The target was nicotinamidase from Porphyromonas, possibly a single domain of it.

Target sequence: MNILLIVDPQYDFIDGTLPVPRAREGMDRLAKVLPDMSIDHIIITMDAHTIDHCSFKAQGGLWPAHCVKYSPGAAIDSNLFEAVATRVSKHHTPITYIEKATSQDRDEYSAFTTSYPRIMDNADIIYVAGIAGDVCVHTSVGDLVRQGLGEKMCVVTDACPSLDGGEKLSALISESGLQQTTTTSLPLNH

Starting minibinder: MSEEEKKFEELYEEALELAEKLKKKDPNSKEYQFAKPYRENAFAYYFMGEYEKAIELLEEVLS

All structures and binding changes described here were computed by a model, and none was measured.

The first round made the edit p.Arg39Lys in helix 2 of the binder, and the variant ranked lower than the starting design. Arg39 had rested against the target's Phe81 and formed a salt bridge with its Glu82, whereas the lysine variant could not be placed with confidence. Both residues are positive, so arginine's longer reach and flat guanidinium group probably mattered. The starting design remained the incumbent, the best design so far.

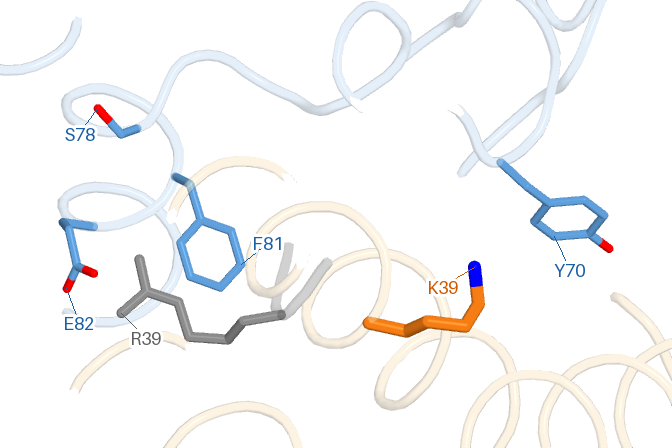
The binder edit p.Arg39Lys, with the old side chain in gray, the new one in orange, and target residues Tyr70, Ser78, Phe81 and Glu82 in blue. Dashes in these pictures mark polar contacts in a single prediction; the discussion ignores those that don't recur across predictions.

In round two, p.Glu4Leu in helix 1 was predicted to be neutral. Neither glutamate nor leucine made a lasting contact with the target, which may explain why exchanging a charge for a hydrocarbon mattered so little. The edit was not kept.

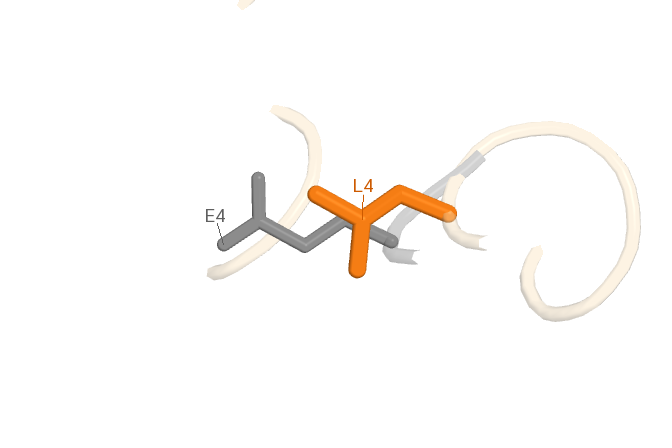
The binder edit p.Glu4Leu, with no target residue near enough to draw.

Round three introduced p.Val61Ala in helix 3, and this design was predicted to bind more tightly. Position 61 had no steady contact with the target before or after, and elsewhere binder Lys36 lost its packing against target Ser78. The contacts did not explain the gain. The Ala61 design became the incumbent.

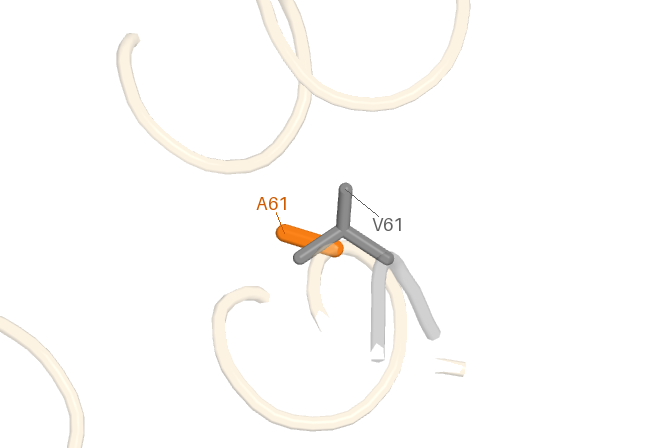
The binder edit p.Val61Ala, too far from the target for any of its residues to be shown.

The fourth round's edit, p.Phe47His in helix 2, was expected to help. Phenylalanine had lain against target Val88, Ile95 and Tyr97, and in this model histidine retained only Tyr97. A smaller, more polar ring may have suited a partly exposed site, even though it touched less of the target. His47 was carried forward.

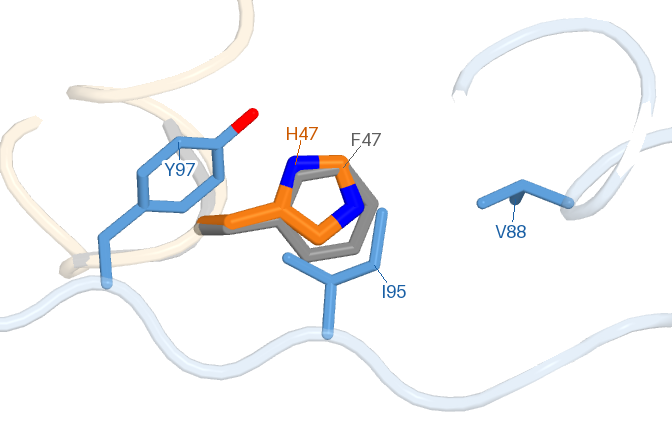
The binder edit p.Phe47His beside target Val88, Ile95 and Tyr97.

With p.Tyr45Phe in helix 2, round five gave a design predicted to bind more weakly. The ring still met target Lys69 and Tyr70, but without the hydroxyl it lost both its hydrogen bond and its packing with target Glu99. Binder Ala44 also lost touch with target Met46. Binder Glu50 gained a salt bridge to Lys69 and a hydrogen bond to Tyr70, apparently too little to compensate. The comparison suggested that the hydroxyl was a useful polar anchor, and Tyr45 stayed.

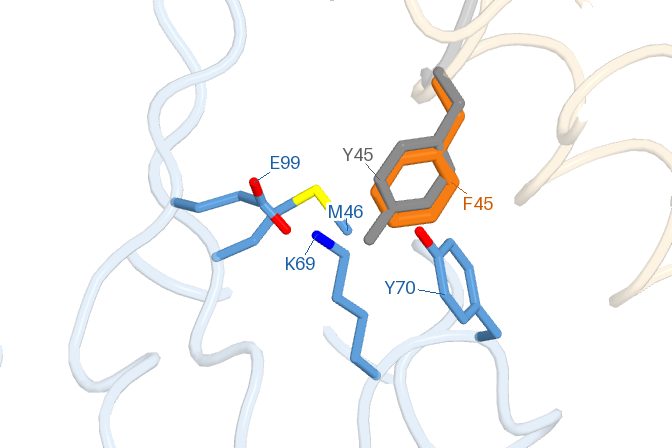
The binder edit p.Tyr45Phe among target Met46, Lys69, Tyr70 and Glu99.

Round six tested p.Pro37Gln in helix 2, which ranked higher than the incumbent. Proline had touched target Pro72, and glutamine reached both Pro72 and Ala75. Nearby, binder Gln33 gained packing and a hydrogen bond with target Tyr11, while binder Phe34 settled against Pro72. Proline lacks the backbone NH that a helix uses for hydrogen bonding, so replacing it may have let this stretch sit more comfortably on the target. Gln37 joined Ala61 and His47 in the incumbent.

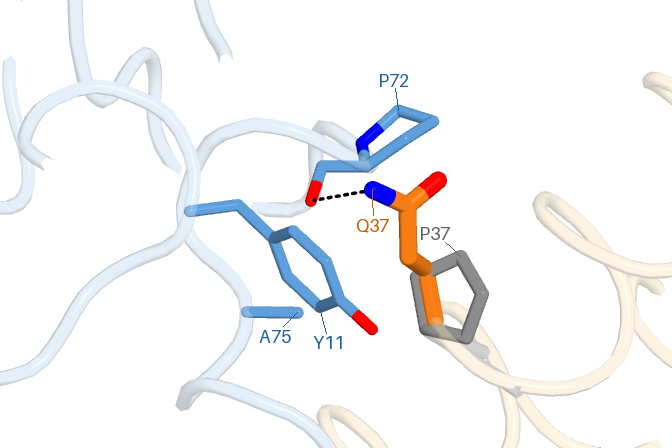
The binder edit p.Pro37Gln near target Tyr11, Pro72 and Ala75.

In round seven, p.Asn41Leu in helix 2 was predicted to be strongly deleterious. Asn41 had hydrogen-bonded to the backbone of target Ser71 and leaned on target Ala75. With leucine, no reliable binding arrangement emerged. Leucine is similar in size but has no side-chain amide, so it would probably have covered a polar backbone group without offering it a partner. The edit was discarded.

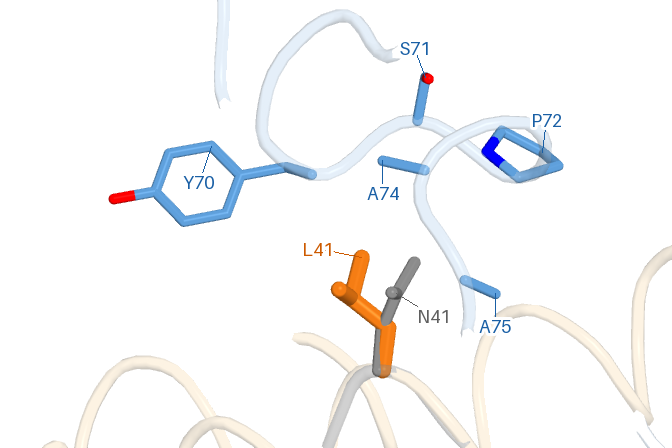
The binder edit p.Asn41Leu, laid onto the earlier design's pose, with target Tyr70, Ser71, Pro72, Ala74 and Ala75.

Round eight placed p.Leu57Phe in helix 3, and the design ranked far worse. Both side chains contacted target Tyr70, so the contacts alone did not account for the drop. The bulkier, stiffer ring may have fitted poorly between the binder's own helices and the target. Leu57 was retained.

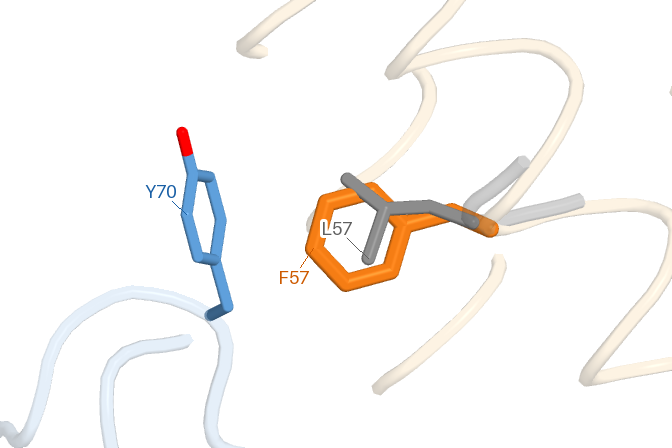
The binder edit p.Leu57Phe next to target Tyr70.

The ninth round brought p.Tyr38Met in helix 2, an edit expected to hurt considerably. Tyr38 had sat against target Pro72, while the methionine variant had no dependable position on the target. Aromatic faces often stack well on proline rings, and a flexible methionine was plausibly a poor substitute for that flat surface. The incumbent stood.

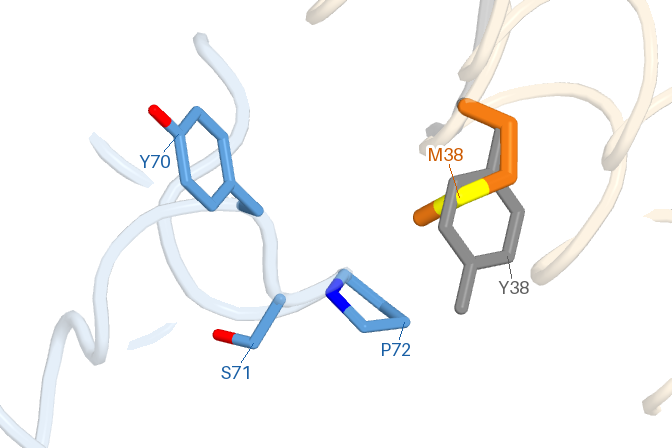
The binder edit p.Tyr38Met, superimposed on the earlier pose, with target Tyr70, Ser71 and Pro72.

Round ten combined p.Lys36Met and p.Glu40Tyr in helix 2, and the pair ranked much lower. Lys36 had only grazed target Ser78, whereas Glu40 had hydrogen-bonded to Ser78 and lain against both it and target Phe81. The variant's placement was too uncertain to yield new contacts. Tyrosine may have been too large for the space, but the effects of the two edits could not be separated. Neither was kept.

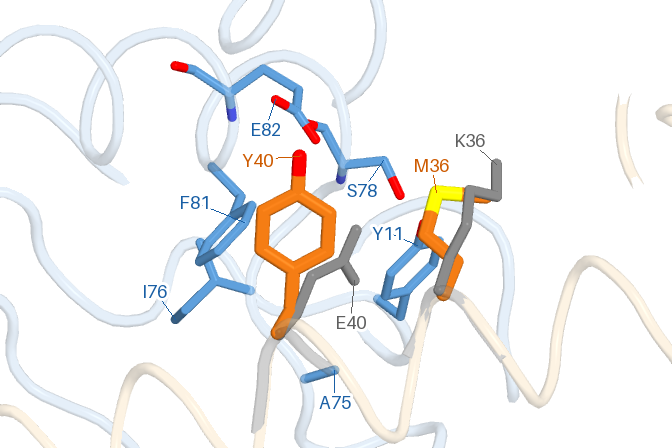
The binder edits p.Lys36Met and p.Glu40Tyr, laid onto the earlier pose, with target residues including Tyr11, Ser78 and Phe81.

After p.Ala44Glu in helix 2, the design of round eleven was predicted to bind far more weakly. The alanine methyl group had nestled against target Tyr97, and with glutamate the model found no convincing complex. A longer, charged side chain probably lacked both room and water against this largely nonpolar patch. Ala44 remained.

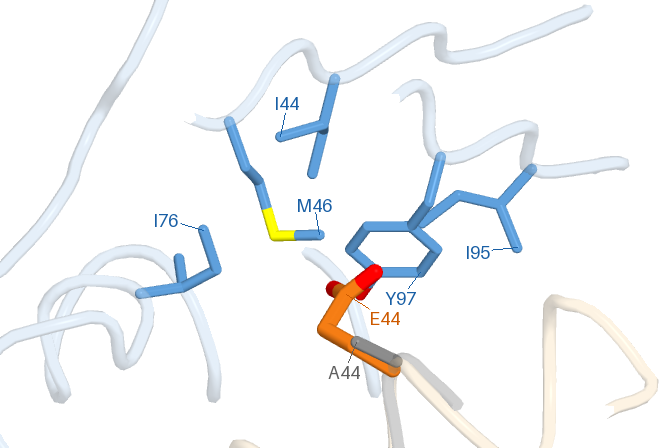
The binder edit p.Ala44Glu, overlaid on the earlier pose, with target Ile44, Met46, Ile76, Ile95 and Tyr97.

In round twelve, p.His47Leu in helix 2 ranked far lower. In the incumbent, His47 touched target Ile95 as well as Tyr97, but the leucine variant could not be positioned reliably. Taken with round four, this suggested that the site favored a flat ring, preferably a small polar one, and that hydrophobicity alone was not enough. His47 was kept.

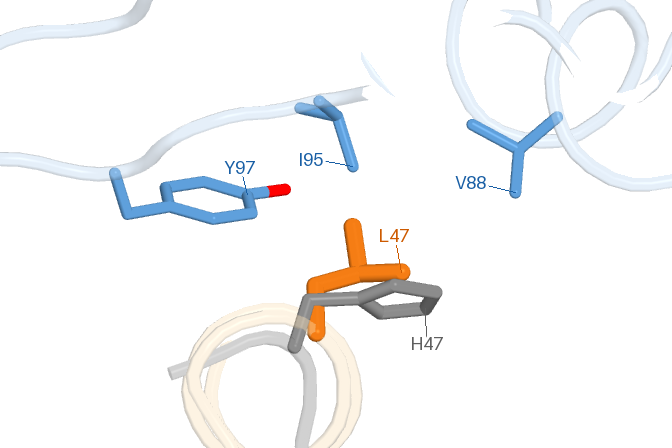
The binder edit p.His47Leu, set onto the earlier pose, beside target Val88, Ile95 and Tyr97.

Round thirteen paired p.Gln37Phe with p.Glu40Lys in helix 2, a combination predicted to be highly deleterious. Gln37 had contacted target Pro72 and Ala75, and Glu40 had engaged target Ser78 and Phe81. The variant gave no trustworthy arrangement for comparison. A bulky ring at 37, a long side chain of reversed charge at 40, or both could have been responsible. The incumbent was unchanged.

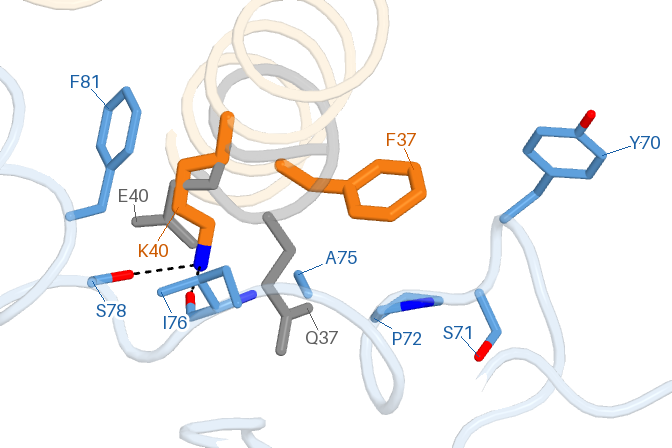
The binder edits p.Gln37Phe and p.Glu40Lys, with target residues including Pro72, Ala75, Ser78 and Phe81.

The edits of round fourteen, p.Phe34Ile and p.Tyr45Leu in helix 2, were together expected to hurt badly. Phe34 had rested on target Pro72, and Tyr45 had spanned target Lys69, Tyr70 and Glu99, hydrogen-bonding to the last. Once both rings were replaced by branched aliphatic groups, the binding mode became uncertain. Round five made the loss of Tyr45 a likely contributor, although it did not rule out a cost at position 34. Both edits were dropped.

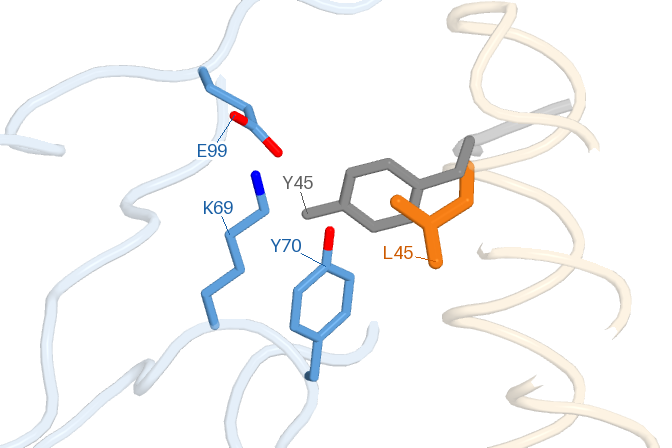
The binder edit p.Tyr45Leu near target Lys69, Tyr70 and Glu99.

Round fifteen tested p.Gln37Tyr in helix 2, and it ranked worse. Tyrosine preserved the contacts with target Pro72 and Ala75 and added one with target Tyr11, but binder Gln33 lost its hydrogen bond and packing with that same Tyr11. The ring seemed to have gained its contact at a neighbor's expense. Gln37 stayed in place.

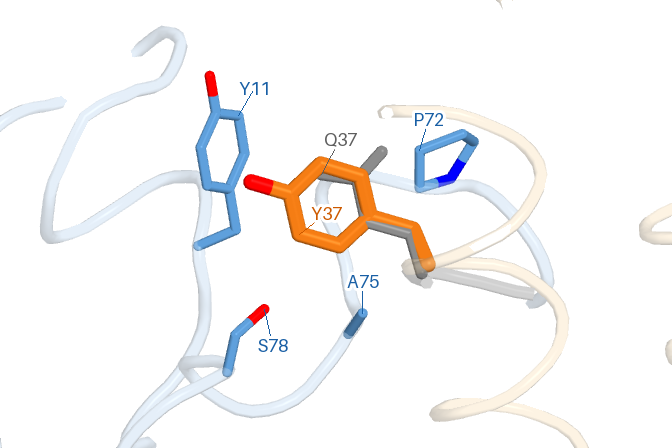
The binder edit p.Gln37Tyr among target Tyr11, Pro72, Ala75 and Ser78.

In round sixteen, p.Glu9Phe in helix 1 and p.Glu40His in helix 2 were jointly predicted to be beneficial. Position 9 made no persistent contact with the target as either residue. His40 kept the packing against target Ser78 and Phe81 but gave up glutamate's hydrogen bond to Ser78. A compact, mostly uncharged ring may have suited the surroundings of Phe81, or Phe9 may have acted through the binder's own fold. Neither edit was tested alone, so neither could take the credit. Both were carried forward.

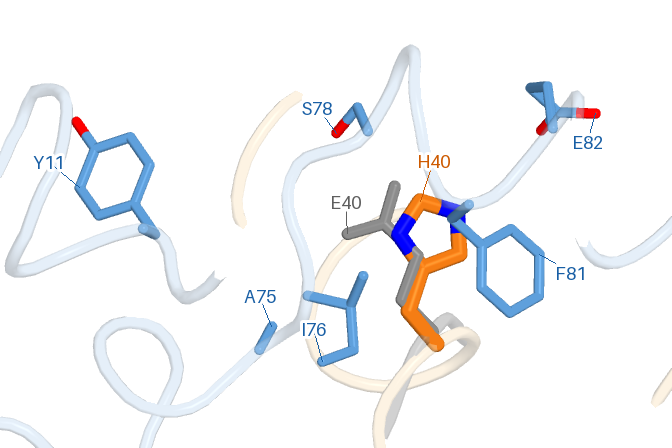
The binder edit p.Glu40His, with target residues including Tyr11, Ser78, Phe81 and Glu82.

That design was the best overall, carrying p.Glu9Phe, p.Pro37Gln, p.Glu40His, p.Phe47His and p.Val61Ala. It was predicted to bind far more tightly than the starting design, and its interface was modelled with confidence.

Final minibinder: MSEEEKKFFELYEEALELAEKLKKKDPNSKEYQFAKQYRHNAFAYYHMGEYEKAIELLEEALS

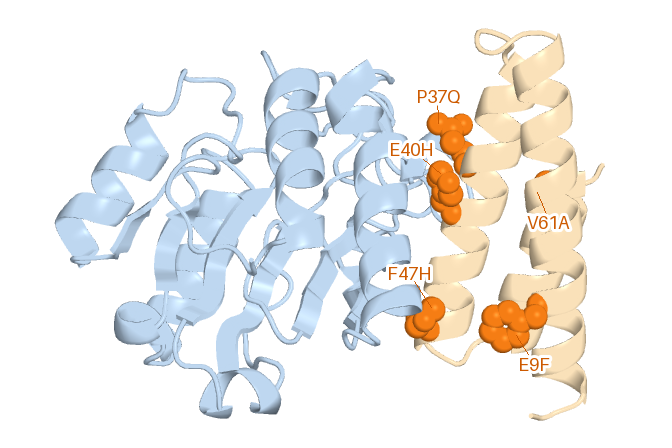
The whole final complex, with the target in pale blue, the binder in pale orange, and the side chains that differ from the start as orange spheres.

For this target, the predictions favored an interface carried by binder helix 2. Around target Pro72, they favored the aromatic rings of Phe34 and Tyr38, together with a glutamine at 37, which outranked both proline and tyrosine. Three polar binder residues appeared worth preserving: Arg39 for its salt bridge to target Glu82, Asn41 for its hydrogen bonds to the backbone of target Tyr70 and Ser71, and Tyr45 for its hydrogen bond to target Glu99.

At the packing sites, the predictions favored a match in size and shape. That meant a small Ala44 against target Met46 and Tyr97, a compact His47 ring against target Ile95 and Tyr97, and Leu57 from helix 3 against target Tyr70. Binder His40 was accommodated beside target Ser78 and Phe81, whereas tyrosine and lysine there appeared in much lower-ranked designs, though all three came with a second edit. Binder Phe43 covered target Phe81, Ala85, Val88 and Tyr97, and binder Met48 and Lys53 added packing, but these three positions were never varied.

The changes the predictions argued against were removing the polar anchors or shortening Arg39 to lysine, placing a large charged group at 44, adding aromatic bulk at 37 or 57, and replacing the interface rings with aliphatic side chains.